A nanobody against a Catenovulum histidine kinase

The target, a histidine kinase from Catenovulum, or possibly one domain of it: MVIDKADALERLAGNEQLFVMLVNKFTDQYKNSTQEVANLVSSGQLKDAAVLVHSIKGAAGNLSMIELYNHAKALEAELRAENTAVDSMLTDFSQALQAVIDETSSW

The starting nanobody: QVQLVESGGGLVQAGGTLKLSCAASGSTSGILLYAWYRQAPGKQRELVASILSGEVRGYADSVKGRFTISKDNAENTLYLRMNSLKPEDTAVYYCKAAEIIGFDITDYWGQGTQVTVSS

The predicted pose of the binder on its target:
Amino acid sequence: MVIDKADALERLAGNEQLFVMLVNKFTDQYKNSTQEVANLVSSGQLKDAAVLVHSIKGAAGNLSMIELYNHAKALEAELRAENTAVDSMLTDFSQALQAVIDETSSW
Amino acid sequence: QVQLVESGGGLVQAGGTLKLSCAASGSTSGILLYAWYRQAPGKQRELVASILSGEVRGYADSVKGRFTISKDNAENTLYLRMNSLKPEDTAVYYCKAAEIIGFDITDYWGQGTQVTVSS
Repeated sequence: MVIDKADALERLAGNEQLFVMLVNKFTDQYKNSTQEVANLVSSGQLKDAAVLVHSIKGAAGNLSMIELYNHAKALEAELRAENTAVDSMLTDFSQALQAVIDETSSW
Repeated sequence: QVQLVESGGGLVQAGGTLKLSCAASGSTSGILLYAWYRQAPGKQRELVASILSGEVRGYADSVKGRFTISKDNAENTLYLRMNSLKPEDTAVYYCKAAEIIGFDITDYWGQGTQVTVSS
């Protein structure tokens, strides 16, 4: 499930316009984050990569972006463990983020 | 920290009126969302009505036309005026406030006030 809209709306007391505004703010802010994380990893800046992924994880959790949250959580854990062999997790994270962008593009 | 204290509940006969109050205190300037929820025995908590940024956003279908949500900004108090009360309105009523900063959502809940509507 890309976004559990019902769960998010319950948390926001049914305020769909607020939810849409927050989701649009999210996609505007993070649309290039796959490339930014990949660049940080390739340059050895694993702490900075983990901080960025952590931010995306927190926002995804609050906005009920279930798959993105789970992939961000897994990727963050490996980056904080200073593992550089994260290509498949980066791919999973990238696909999950793109799925959010694609699903919400007409919102 | 935000603290919410509900009052105004009680026992009332069907067809009656009650007005619930929720006094908000503490650092309330960042609160965007105020709402009333209710929970009947053995039921899940449900949204009753909400105000976002000072504007009423909606009512549950079961209370439309009977309940009115409002907020007095000078007294920092949220109200729920309940008219034409029915036995199915019997529940604990909870005040909720939400602070939204960036993508962080922090909820504050009151302790609840009992409303009992007798037939």

The site comprised a loop from target Ala13 to Asn15 and the helices around it. Binder Leu33, Leu47, Leu52 and Arg57 gathered around the loop, Tyr37 and Lys96 hydrogen-bonded to the backbone just before it, and Phe103 and Ile105 of CDR3 lay against the helices. Numbering is sequential along each chain, without an antibody scheme. All structures and outcomes here were computed from models of the interface, and none was measured. Each trial made one swap in the parent, the best design up to that point.

The first trial put serine in place of binder Ala35, a CDR1 residue that grazed target Ala13. Predicted affinity stayed about where it was. Serine grazed Ala13 too, while binder Ile100 gained contact with target Leu18 and Tyr37 lost its hydrogen bond to the target's Glu10 backbone.

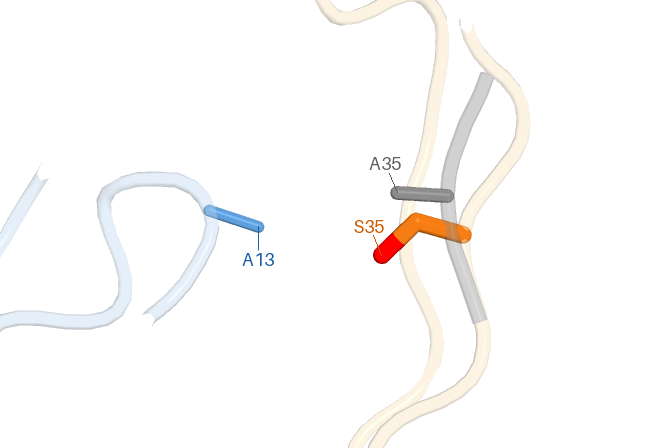
Serine in place of Ala35 beside target Ala13, with the old side chain gray, the new one orange and target residues blue. Dashes in these pictures mark polar contacts in a single prediction; a bond that most other predictions lack is treated as absent in the text.

Next came isoleucine in place of Leu52 in CDR2, which rested against target Asn15 and Leu18. Modelled binding after the swap was much the same. Isoleucine kept both partners and binder Ile100 reached Leu18, so the branching of this greasy side chain seemed to matter little.

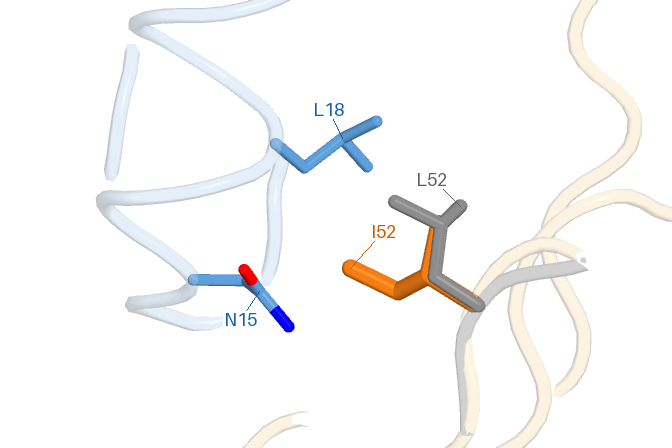
Isoleucine in place of Leu52, with target Asn15 and Leu18 and the old binder overlaid on the new pose.

Alanine went in place of CDR3's Gly102, which brushed target Leu22 and Lys25. This was expected to leave binding essentially as it was. Alanine brushed only Leu22, its methyl apparently tolerated but of little use.

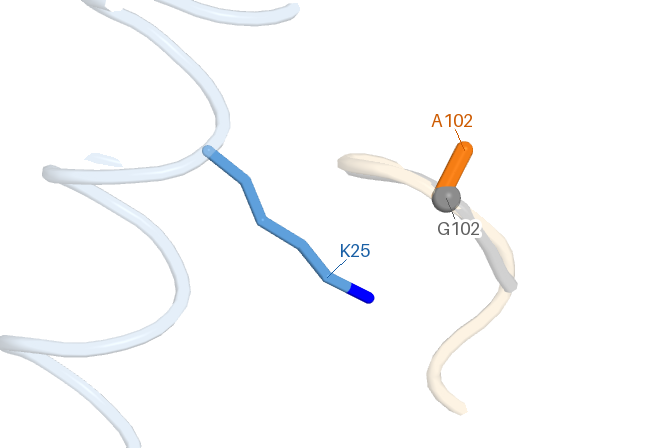
Alanine in place of Gly102, near target Lys25.

Methionine was tried in place of CDR1's Leu33, which sat against target Leu12 and Ala13. Grafting it onto the parent left the predicted grip about unchanged. The pose shifted, bringing methionine to Asn15 and Leu18. Binder Tyr37 and Ser50 found hydrogen bonds to target Asn15 and Gln17, but the bonds to the Glu10 and Arg11 backbone were lost, probably an even trade.

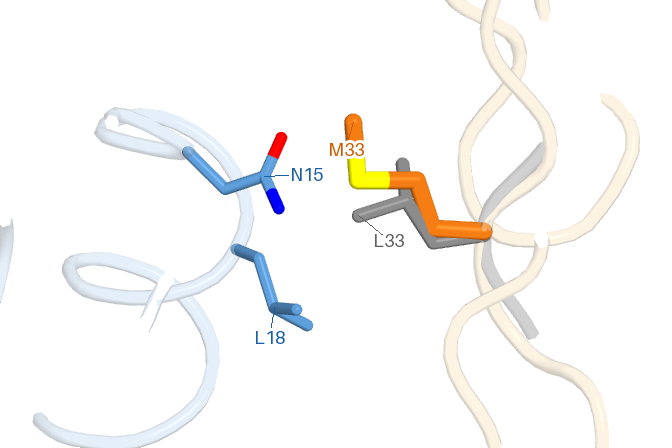
Methionine in place of Leu33, with target Asn15 and Leu18 and the old binder overlaid on the new pose.

The fifth trial put histidine in place of Ile105, which leaned on target Arg11 and Asn62. Computed affinity worsened. The variant could not be placed reliably on the target, perhaps because a flat, polar ring was a poor substitute for a compact hydrocarbon.

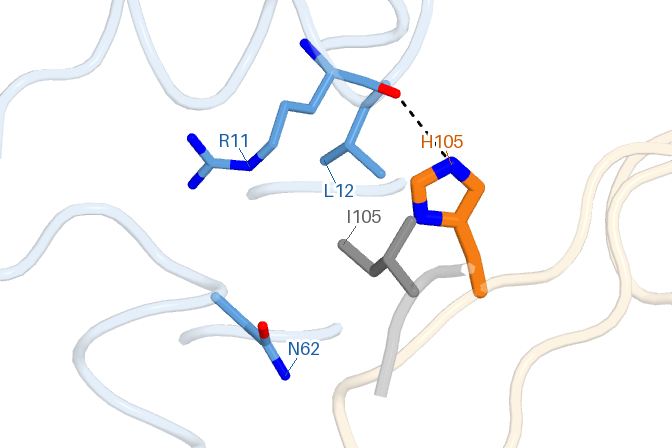
Histidine in place of Ile105, with target Arg11, Leu12 and Asn62.

Arginine then went in place of Ala98, a CDR3 residue with no consistent target contact. The affinity predicted with arginine trailed the parent's, and the binding position became uncertain. A long, positive side chain may have been hard to accommodate near target Arg11.

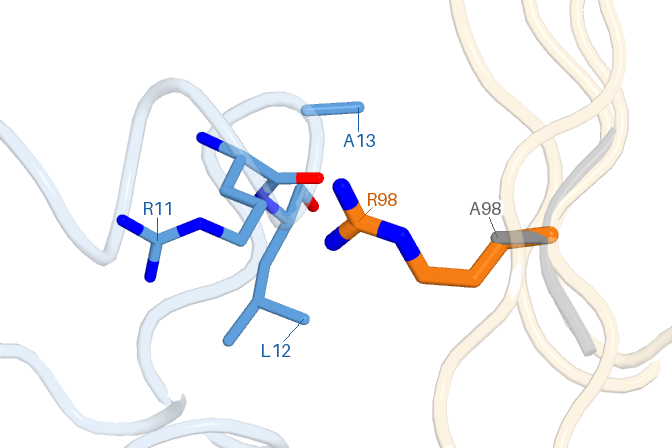
Arginine in place of Ala98, overlaid on the earlier pose, with target Arg11, Leu12 and Ala13.

Phenylalanine was put in place of CDR2's Ser50, which lightly met target Ala13 and Asn15. With this swap, affinity was predicted to stay roughly level. The ring only skimmed Asn15, so its bulk apparently found no surface to cover.

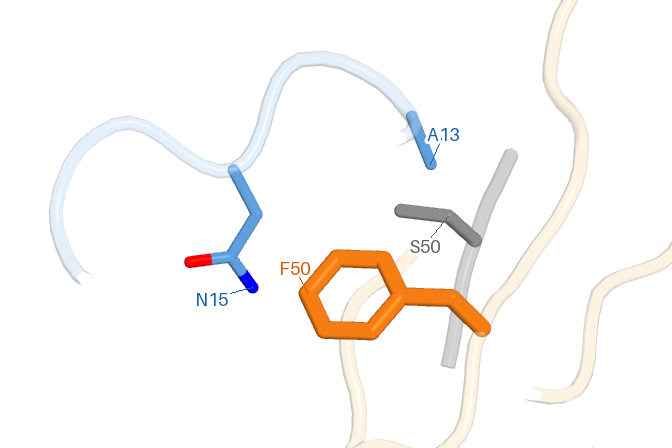
Phenylalanine in place of Ser50, with target Ala13 and Asn15.

Tyrosine followed in place of Leu33, the neighbor of target Leu12 and Ala13. Modelled binding was about the same. The pose moved, and tyrosine lay against Asn15 and Leu18, hydrogen-bonding to Asn15. Binder Gly102 gained a backbone bond to target Lys25, but the bonds to Glu10 and Arg11 went, and as with methionine the gains and losses seemed to cancel.

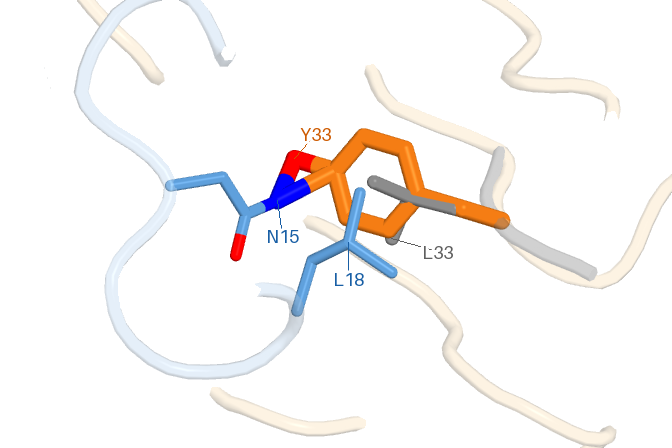
Tyrosine in place of Leu33, with target Asn15 and Leu18 and the old binder overlaid on the new pose.

The ninth trial put glutamine in place of Leu32, a CDR1 residue without a settled target contact. The swap was expected to improve binding, and this design became the parent. Glutamine had no settled contact either, so the contacts did not explain the gain.

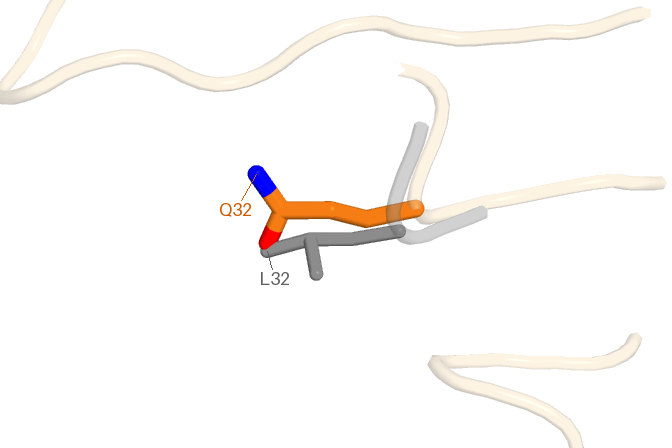
Glutamine in place of Leu32, with no target residue close enough to draw.

Serine in place of Ala35, which still grazed target Ala13, was now tried alongside Gln32. Adding it loosened the predicted grip. Serine lost touch with the target as the pose shifted, binder Leu33 moved from target Leu12 and Ala13 to Asn15 and Leu18, and Tyr37 again lost its bond to Glu10. The swap had been neutral earlier, so its cost seemed to depend on the parent.

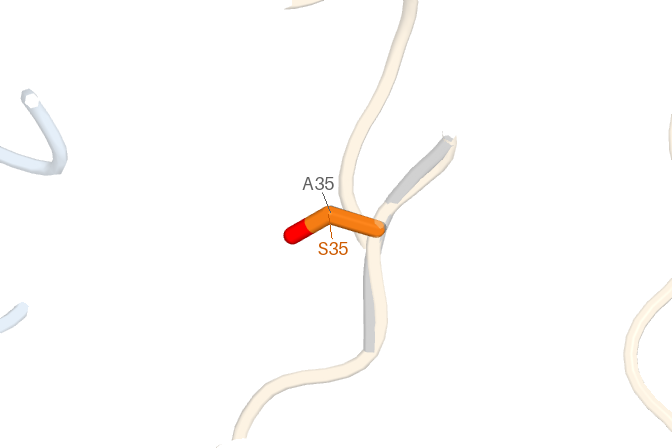
Serine in place of Ala35, with the old binder overlaid on the new pose and no target residue close enough to draw.

Serine was next put in place of Ile105, which in this parent lay against target Arg11 and Leu12. Computed affinity fell sharply, and no dependable pose emerged. A small polar residue probably left bare the surface that isoleucine had covered.

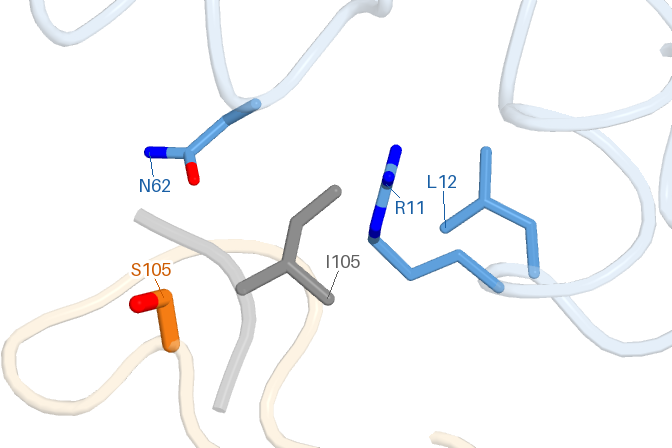
Serine in place of Ile105, overlaid on the earlier pose, with target Arg11, Leu12 and Asn62.

Methionine also went in place of Ile105, at the same target Arg11 and Leu12 patch. The predicted affinity fell short of the parent's. Methionine kept Leu12 but lost Arg11. Together with histidine and serine, this suggested that isoleucine's branched shape mattered as well as its hydrophobicity.

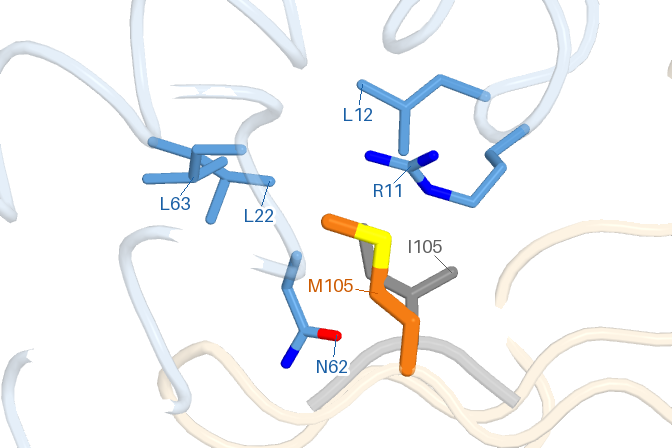
Methionine in place of Ile105, with target Arg11, Leu12, Leu22, Asn62 and Leu63.

Aspartate was tried in place of CDR3's Lys96, which hydrogen-bonded to the backbone of target Glu10 and Arg11. Affinity was predicted to decrease, and the model could not settle on a pose. Lysine can donate hydrogen bonds to backbone carbonyls, whereas a short carboxylate would probably be repelled by them.

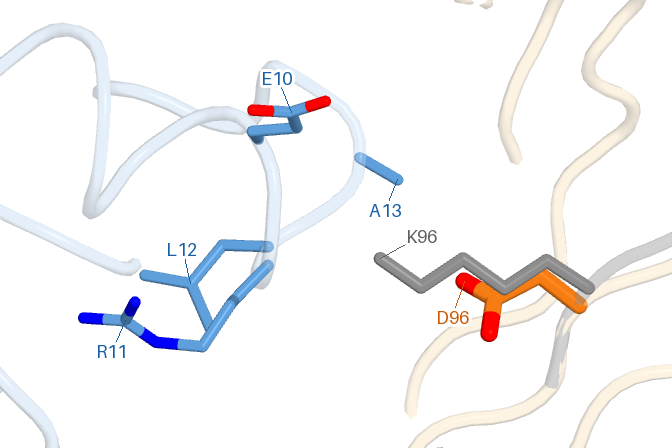
Aspartate in place of Lys96, with target Glu10, Arg11, Leu12 and Ala13.

Aspartate then went in place of Phe103, which nestled among target Lys25, Phe26, Ala59 and Leu63 while its backbone bonded to Asn62. Modelled binding was weaker, with no trustworthy placement. The swap likely removed an aromatic anchor and offered a charge to a largely nonpolar pocket.

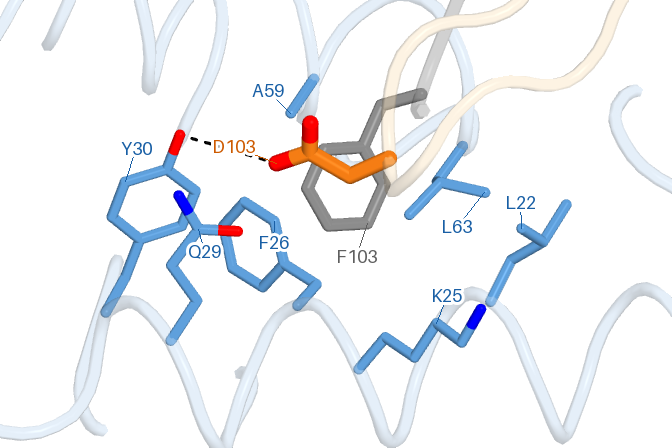
Aspartate in place of Phe103, with target Leu22, Lys25, Phe26, Gln29, Tyr30, Ala59 and Leu63.

The fifteenth trial put valine in place of Gly58, a CDR2 residue with no regular target contact. This was expected to improve binding greatly, and the design became the parent, carrying Gln32 and Val58. Valine settled against target Gly14, and binder Ser50 closed on Ala13. Glycine leaves its backbone exposed, so valine plausibly filled a gap over the target loop.

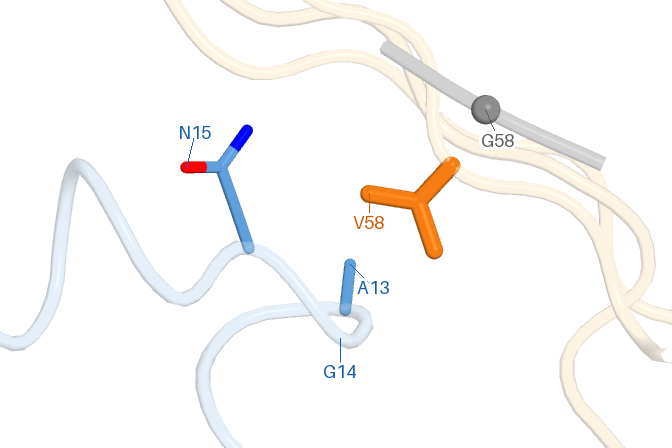
Valine in place of Gly58, with target Ala13, Gly14 and Asn15.

Asparagine was put in place of Leu52, still against target Asn15 and Leu18. Grafting it on tightened the predicted grip substantially, and it was carried forward in a new parent. Asparagine hydrogen-bonded to Asn15 and Gln17, and the backbone of binder Val56 also bonded to Asn15. Binder Leu33 extended to Asn15 and Leu18, although Ile105 lost target Leu12. An amide probably satisfied these polar partners as neither leucine nor isoleucine could.

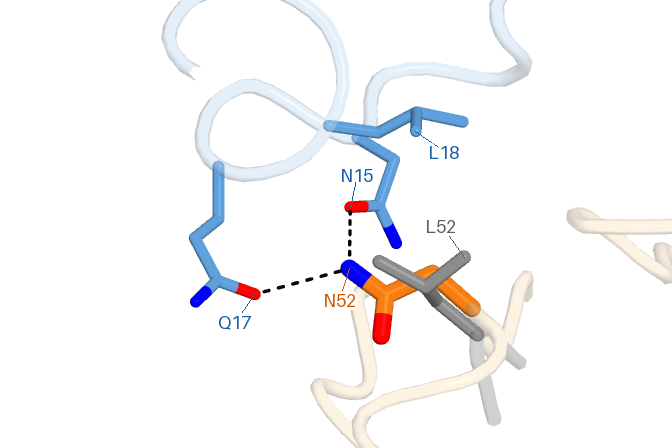
Asparagine in place of Leu52, with target Asn15, Gln17 and Leu18.

Methionine was tried in place of Gln32, which by now brushed target Leu18. Computed affinity was roughly maintained, and glutamine stayed. Methionine lay against Leu18 and Met21, but the added contact brought no evident benefit.

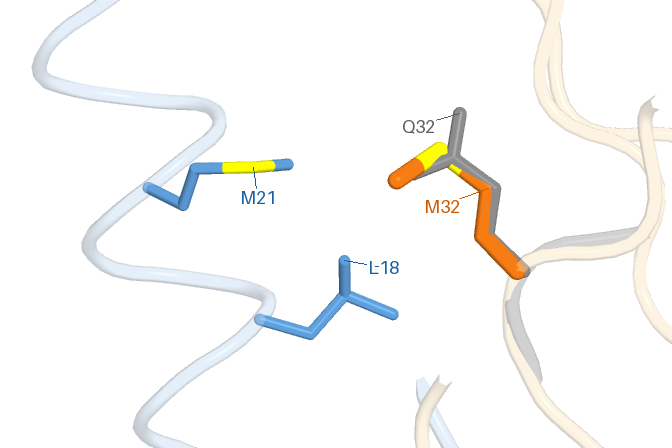
Methionine in place of Gln32, with target Leu18 and Met21.

The best design carried Gln32, Asn52 and Val58, and was predicted to bind far better than the start, with a confidently modelled interface.

Its sequence: QVQLVESGGGLVQAGGTLKLSCAASGSTSGIQLYAWYRQAPGKQRELVASINSGEVRVYADSVKGRFTISKDNAENTLYLRMNSLKPEDTAVYYCKAAEIIGFDITDYWGQGTQVTVSS

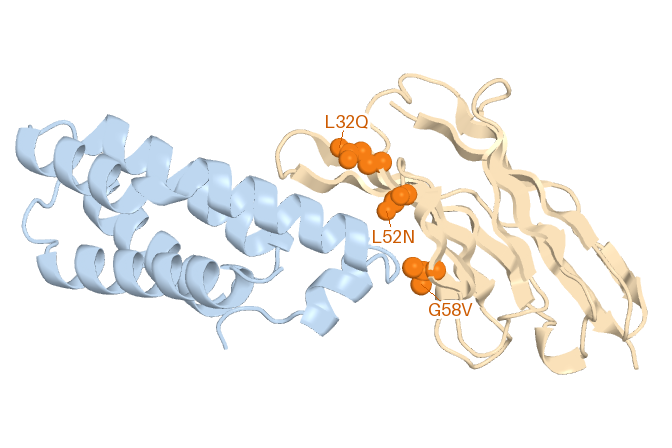
The final complex, with the target pale blue, the binder pale orange and side chains that differ from the start as orange spheres.

The predictions favored a binder that held both the target's loop and its helices. At the loop, they preferred valine at binder position 58 over target Gly14, and an amide at 52 to hydrogen-bond with Asn15 and Gln17. Binder Leu33, Leu47, Ser50 and Val56 completed that face, with methionine or tyrosine tolerated at 33 in the starting design. On the helices, they favored aromatic Phe103 among target Lys25, Phe26, Tyr30, Ala59 and Leu63, and branched Ile105 against Arg11, with Ile100 covering Leu18 and Leu22. Glutamine at 32 was preferred to leucine for unclear reasons, and methionine later did about as well. Lysine at 96 was preferred to aspartate, although its hydrogen bonds were not among the final contacts. The other swaps to avoid, by these predictions, were aspartate at 103, arginine at 98, serine at 35 alongside Gln32, and histidine, methionine or especially serine at 105.